# Fitting a minibinder to a Halobacteriales phosphoesterase

The binder covers a helix on the surface of a phosphoesterase from Halobacteriales, along with neighbouring loops and a little of a strand. The patch mixes hydrophobic, small polar and charged residues.

Target sequence: MIAVFADTHETDSPQLSESADQTLEDAEYVVHAGDFTTPAVHDAFDRRAEELLAVQGNSDTPALCDRLPRVRTVDWEGWTLLVTHGHEHDSTTLPLLGREREADLAIVGHTHRPGIEEIGGLPVVNPGSHADPRGGPPTYAQLQGRDGRIAVDVRNVEGESVSRRCVDME

Starting binder, 71 residues: QRYIDGVAALIRTKDGETSVLVAVVVKDENGKEDYYYFKIPLENPDENTRFRLIVELDGDEVTVELIRLSQ

A model of the two together, with the target as the first chain:
Amino acid sequence: MIAVFADTHETDSPQLSESADQTLEDAEYVVHAGDFTTPAVHDAFDRRAEELLAVQGNSDTPALCDRLPRVRTVDWEGWTLLVTHGHEHDSTTLPLLGREREADLAIVGHTHRPGIEEIGGLPVVNPGSHADPRGGPPTYAQLQGRDGRIAVDVRNVEGESVSRRCVDME
Amino acid sequence: QRYIDGVAALIRTKDGETSVLVAVVVKDENGKEDYYYFKIPLENPDENTRFRLIVELDGDEVTVELIRLSQ
């Protein structure tokens, strides 16, 4: 299972709900799609995660941006996941980047709008923001592999699903 | 009526072969979007290689032409 966060926008610590904390602790990978925003918050995620896979966002401090890539790929259970914050891409460039990296799914942040959508043939997951939601509840996401599919589940801070979709990866 | 709403391009080298990858987004008057993808070989490029893309929508067909520029 992969735990997915973005746009946590904290200065000292992650400030996660009990359900988000448990998901982070249970995950084999923790993906953070950027805007932590400080090295302290990043390092707190890194200490707790079995493996933190992170990219920089537009609000991350310069010191953190020097440590993180703008774009990365994650190989997981035979799938390729693209991770980028999304502030440097739009609905034309993002799916092209996905094709360039041979990605099956993209994980983004930036808008603070949680959801699962398809852009130009690319499934795109935004976990939303845990600390600074915009027009919706504070959220995070998790990914699970099931029978040749990825089950994508966006959850509120109580651990209740607010959006769920299985994505076929064949 | 359909029109070109966006164009993006990337250069990819894989297995020693370099290509220009192109995405073209076509939109109609109702806001429906269609995506078209092209992969165009780019022979023997270097860091000074420059090119131009010509993208056209002719009826139902999207075409992309790669023109290598002299420098």
């Amino acid at each position: 299972m992969i735990a997915v966060f973005a746009d946590t926008h904290e200065t000292d610590s992650p400030q996660l709900s009990e359900s988000a904390d448990q998901t982070l602790e249970d995950a084999e990978y923790v993906v953070h799609a950027g805007d932590f925003t400080t090295p302290a918050v990043h390092d707190a995620f890194d200490r707790r995660a079995e493996e933190l896979l992170a990219v920089q966002g537009n609000s991350d401090t310069p010191a953190l941006c020097d440590r993180l890539p703008r774009v990365r790929t994650v190989d997981w259970e035979g799938w390729t996941l693209l991770v980028t914050h999304g502030h440097e891409h739009d609905s034309t460039t993002l799916p092209l980047l996905g094709r360039e990296r041979e990605a099956d799914l993209a994980i983004v942040g930036h808008t603070h709008r949680p959801g699962i959508e398809e852009i130009g043939g690319l499934p795109v997951v935004n976990p939303g923001s845990h600390a600074d939601p915009r027009g919706g509840p504070p959220t995070y996401a998790q990914l699970q592999g099931r029978d040749g599919r990825i089950a994508v589940d966006v959850r509120n801070v109580e651990g209740e699903s607010v959006s769920r979709r299985c994505v076929d990866m064949e | 009526q359909r029109y070109i709403d966006g164009v993006a391009a990337l250069i990819r080298t894989k297995d020693g072969e370099t290509s220009v990858l192109v995405a073209v987004v076509v939109k109609d008057e109702n806001g429906k979007e269609d995506y078209y993808y092209f992969k165009i070989p780019l022979e023997n490029p270097d860091e000074n290689t420059r090119f131009r893309l010509i993208v056209e929508l002719d009826g139902d067909e999207v075409t992309v032409e790669l023109i290598r520029l002299s420098q």

The target's helix presents T92, T93, P95, L96, L97, R99 and E100, while its loops supply S91, E102 and G120. Three binder strands face this surface. Nothing here has been assayed, so all structures and effects on binding are a model's predictions. Each step changes the parent sequence, meaning the best design so far, and is compared with it.

## Step 1. K14→H

Problem: What does K14→H do in the binder's first strand?

Solution: Predicted binding is reduced. K14 forms a salt bridge with target E102, whereas the variant cannot be placed reliably. Histidine is shorter and mostly uncharged, so it probably cannot sustain that pairing. K14 stays.

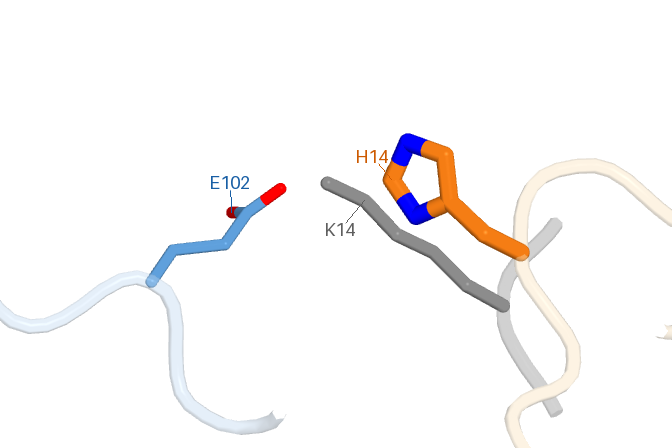
K14→H beside target E102, with the old side chain gray, the new one orange and the target blue. Only one of the repeated predictions is pictured each time, with dashes for its possible hydrogen bonds; the description keeps to bonds found in a majority of the models.

## Step 2. A8→Q, V25→H, Y35→S

Problem: How does the binder fare with one change per strand, A8→Q, V25→H and Y35→S?

Solution: The combination greatly reduces predicted binding. In the parent sequence, A8 rests against target T92 and T93, and V25 against T92. Y35 lies on target S91, P95 and G120 and hydrogen-bonds to the S91 backbone. The variant has no dependable pose and is dropped. Crowding near T92 or loss of the ring could be responsible.

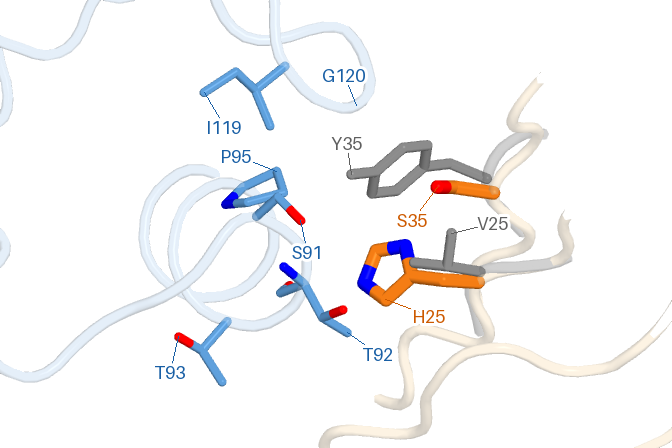
Y35→S and V25→H, overlaid on the parent's pose, near target S91, T92, P95 and G120.

## Step 3. Y37→W

Problem: What follows from Y37→W in the binder's third strand?

Solution: Predicted binding is improved. Tyrosine contacts target R99 and hydrogen-bonds to the G120 backbone. Tryptophan gives up that bond but spreads across P95, L96, R99 and G120, while binder Y35 loses touch with P95. The broader ring's coverage seems to outweigh these losses. W37 joins the parent sequence.

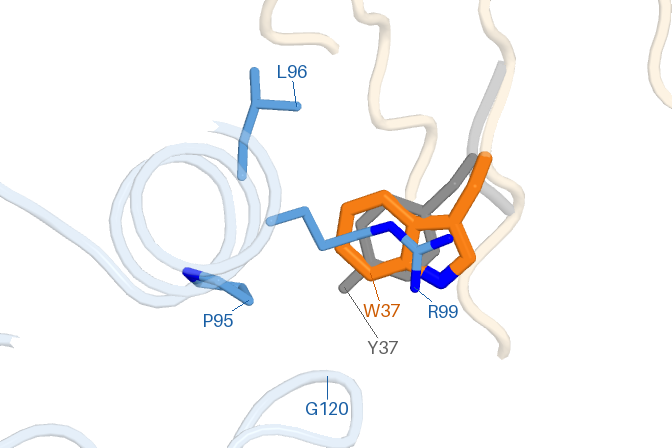
Y37→W with target P95, L96, R99 and G120.

## Step 4. L10→W

Problem: How does the binder respond to L10→W in its first strand?

Solution: Predicted binding is sharply reduced. Leucine sits against the target helix at L96 and E100, but with tryptophan no convincing complex emerges. The rigid double ring is probably too bulky for this spot, and the change is discarded.

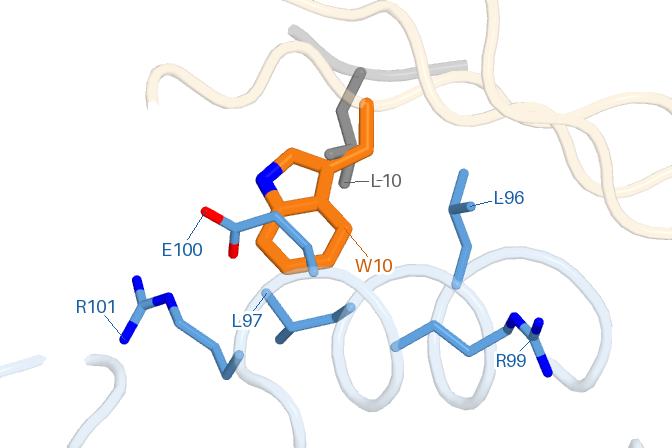
L10→W, overlaid on the parent's pose, near target L96, L97 and E100.

## Step 5. E33→S

Problem: What is the effect of E33→S in the binder's third strand?

Solution: The change improves predicted binding. Neither side chain keeps a lasting contact with the target, although binder Y35 regains its contact with target P95. The contacts do not clearly explain the gain. S33 is carried forward.

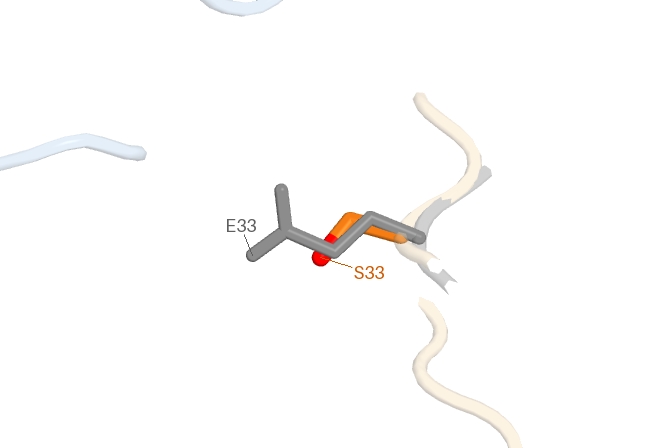
E33→S, with no target residue near enough to draw.

## Step 6. K14→Y

Problem: What happens with K14→Y in the binder's first strand?

Solution: The result is reduced predicted binding. Lysine lies against target E102 and pairs with its charge, while tyrosine finds no regular partner. Binder A8 picks up contact with target T92, apparently without compensating. As with histidine, the missing positive charge is the likely cause, and K14 remains.

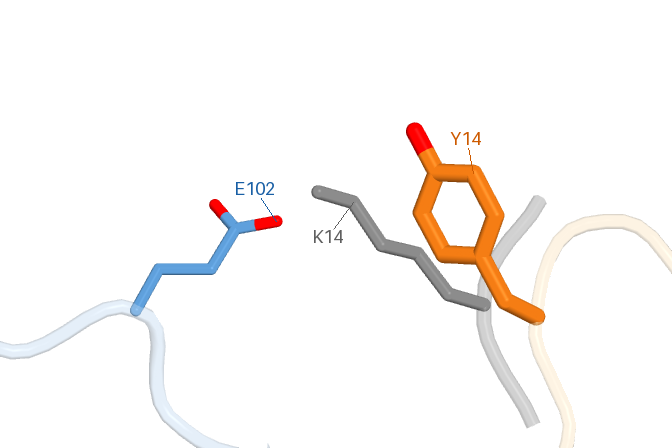
K14→Y beside target E102.

## Step 7. L10→I, L21→M, V25→Q

Problem: What comes of L10→I in the binder's first strand with L21→M and V25→Q in its second?

Solution: Together they improve predicted binding. I10 keeps leucine's contacts with target L96, L97 and E100. M21 reaches R99 as well as E100. Q25 still rests on T92 and adds hydrogen bonds to S91 and T92, which valine's side chain cannot make. Elsewhere, binder A8 gains contact with T92 and Y35 loses P95. The amide's bonds and methionine's reach may both help, but no change is isolated. All three enter the parent sequence.

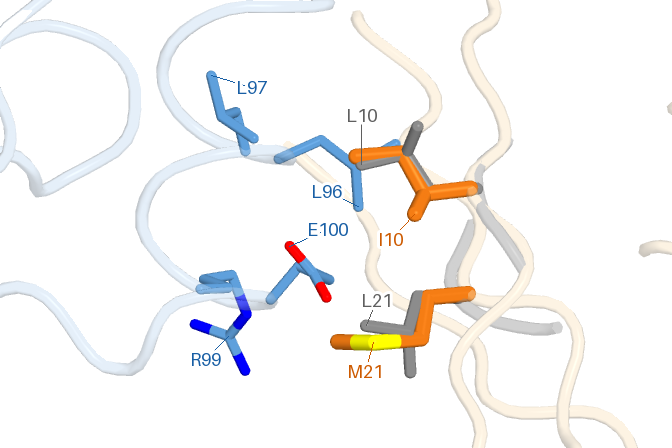
L10→I and L21→M with target L96, L97, R99 and E100.

## Step 8. V7→Q, R12→K, Y35→W

Problem: How do V7→Q and R12→K in the binder's first strand combine with Y35→W in its third?

Solution: Predicted binding is greatly reduced. Beforehand, V7 grazes target T92, R12 contacts E100 and forms a salt bridge with E102, and Y35 meets S91 and G120. The variant's placement is uncertain, and it is set aside. Lysine's shorter reach or tryptophan's bulk may matter, as may the glutamine.

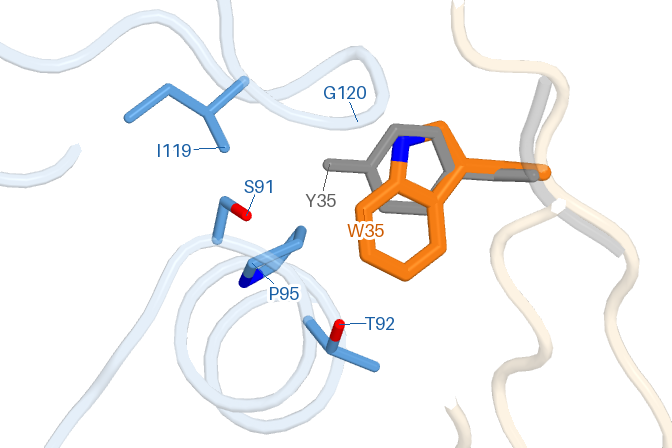
Y35→W, overlaid on the parent's pose, near target S91, P95 and G120.

## Step 9. Y35→F

Problem: What does Y35→F do in the binder's third strand?

Solution: Predicted binding is essentially unchanged. Phenylalanine loses the hydrogen bond to the target's S91 backbone, but stays against S91 and G120 and adds P95. The hydroxyl therefore appears dispensable when the ring remains. The parent sequence keeps Y35.

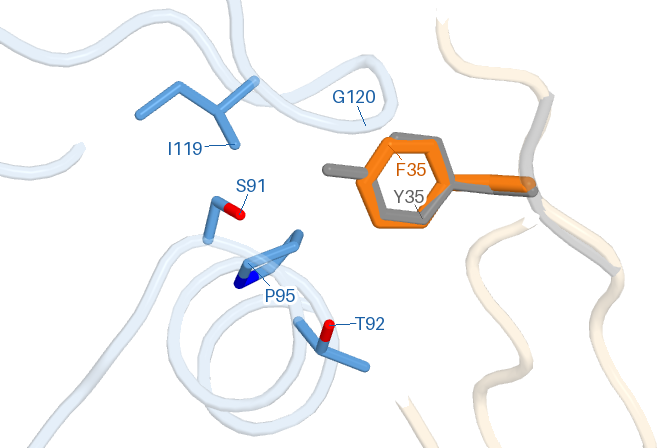
Y35→F with target S91, P95 and G120.

## Step 10. I10→G

Problem: How does I10→G in the first strand affect the binder?

Solution: It reduces predicted binding severely. Isoleucine covers target L96, L97 and E100, and without it the model finds no trustworthy arrangement. Glycine probably leaves a gap and may loosen the strand. Taken with the tryptophan result, this suggests a preference for a medium-sized hydrophobic side chain. I10 stays.

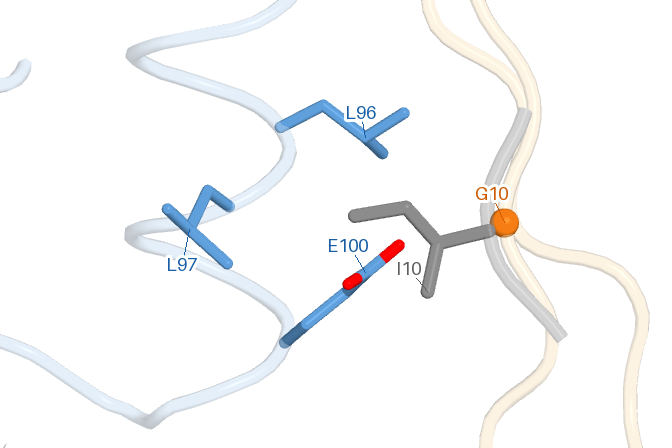
I10→G with target L96, L97 and E100.

## Step 11. A8→E, R12→Y, K14→R

Problem: What if the binder's first strand takes A8→E, R12→Y and K14→R?

Solution: Predicted binding is strongly reduced. In the parent sequence, A8 nestles against target T92 and T93, while R12 and K14 both pair with E102. The variant lacks a reliable pose and is not kept. Glutamate may crowd the threonines, and tyrosine cannot form a salt bridge, but each change's share is unknown.

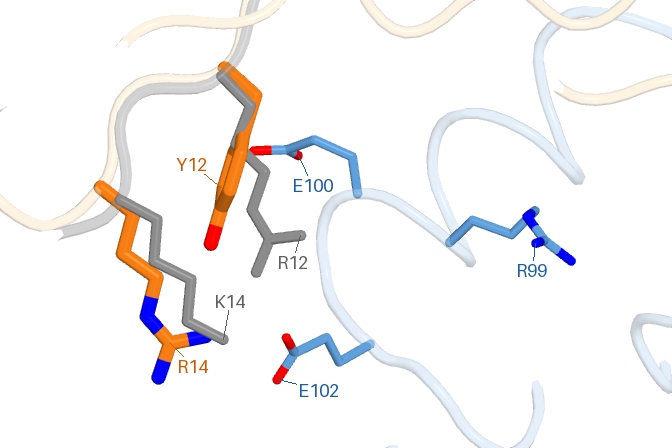
R12→Y and K14→R, overlaid on the parent's pose, near target R99, E100 and E102.

## Step 12. R12→E

Problem: What results from R12→E in the binder's first strand?

Solution: A large reduction in predicted binding follows. Arginine lies along target E100 and E102, forming a salt bridge with the latter, whereas the variant cannot be positioned with confidence. Glutamate would plausibly repel both acidic residues. R12 is retained.

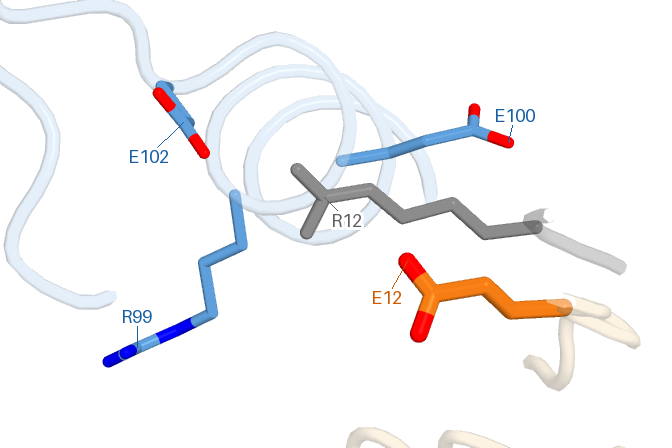
R12→E with target R99, E100 and E102.

## Step 13. Y35→S

Problem: How does Y35→S fare alone in the binder's third strand?

Solution: Predicted binding is greatly reduced. Tyrosine rests on target S91 and G120 and bonds to the S91 backbone, while serine yields no well-defined complex. Since phenylalanine is tolerated, losing the ring is the likely problem. This change could also suffice to explain step 2. Y35 stays.

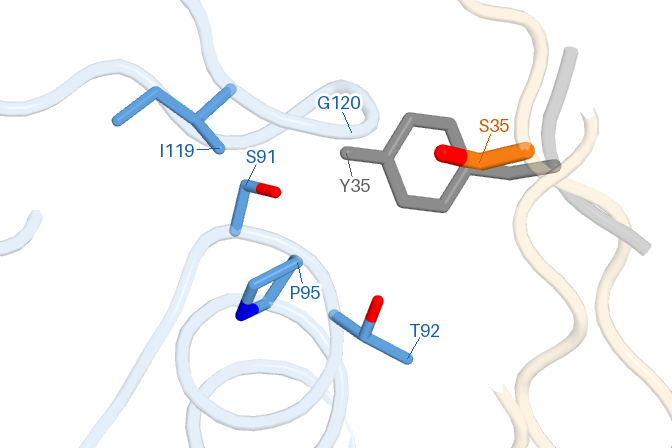
Y35→S with target S91, P95 and G120.

## Step 14. V7→E

Problem: What is the effect of V7→E in the binder's first strand?

Solution: This step sharply reduces predicted binding. Valine only brushes target T92, and the variant has no clear placement, so the contacts do not explain the loss. A compact, branched residue may help to shape the strand. V7 remains.

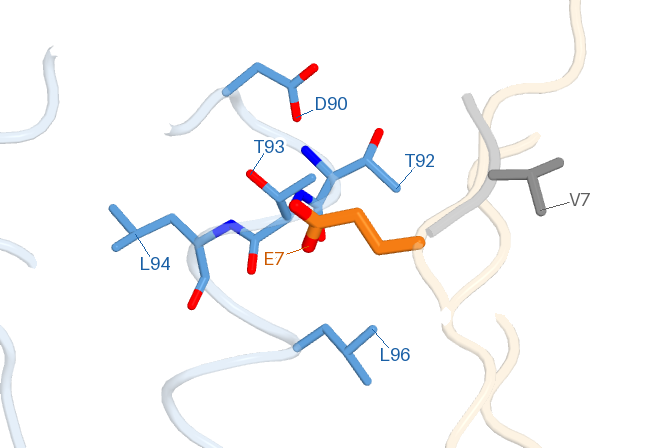
V7→E, overlaid on the parent's pose, near target D90, T92 and T93.

## Step 15. V7→Y, A8→Y, A9→I

Problem: What happens when the binder's first strand takes V7→Y, A8→Y and A9→I?

Solution: Predicted binding is reduced by a wide margin. In the parent sequence, A8 sits against target T92 and T93, while V7 skims T92 and A9 skims L96. The variant gives no credible pose and is dropped. Its larger side chains may hold the strand off the helix, though none can be singled out.

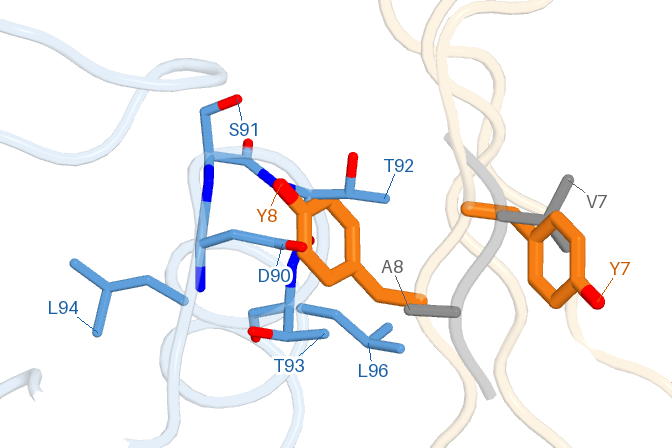
A8→Y and V7→Y, overlaid on the parent's pose, near target T92, T93 and L96.

## What this target wants from a binder

The best design comes from step 7 and carries L10→I, L21→M, V25→Q, E33→S and Y37→W. Its predicted binding is greatly improved over the start, and its interface is modelled with confidence.

Final sequence: QRYIDGVAAIIRTKDGETSVMVAVQVKDENGKSDYYWFKIPLENPDENTRFRLIVELDGDEVTVELIRLSQ

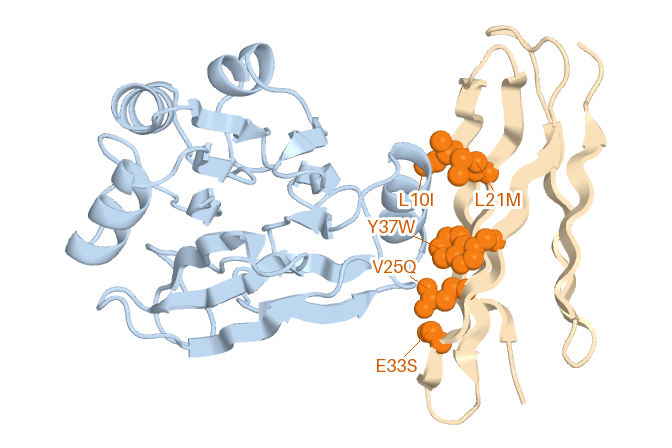
The final complex, with the target pale blue, the binder pale orange and side chains that differ from the start as orange spheres.

The predictions favor a medium-sized hydrophobic residue at binder position 10, against target L96 and L97, and tryptophan at 37, spanning P95, L96, R99 and G120. Position 35 suits tyrosine or phenylalanine over target S91 and G120. Arginine at 12 and lysine at 14 complement target E102. Alanines at 8 and 23 sit close to the helix, while methionine at 21 and a hydrogen-bonding glutamine at 25 are supported only as a set with I10.

The predictions disfavor glycine or tryptophan at binder position 10, a negative charge at 7 or 12, loss of the positive charge at 14, and removal of the ring at 35. Enlarging positions 7 to 9 together also fares poorly.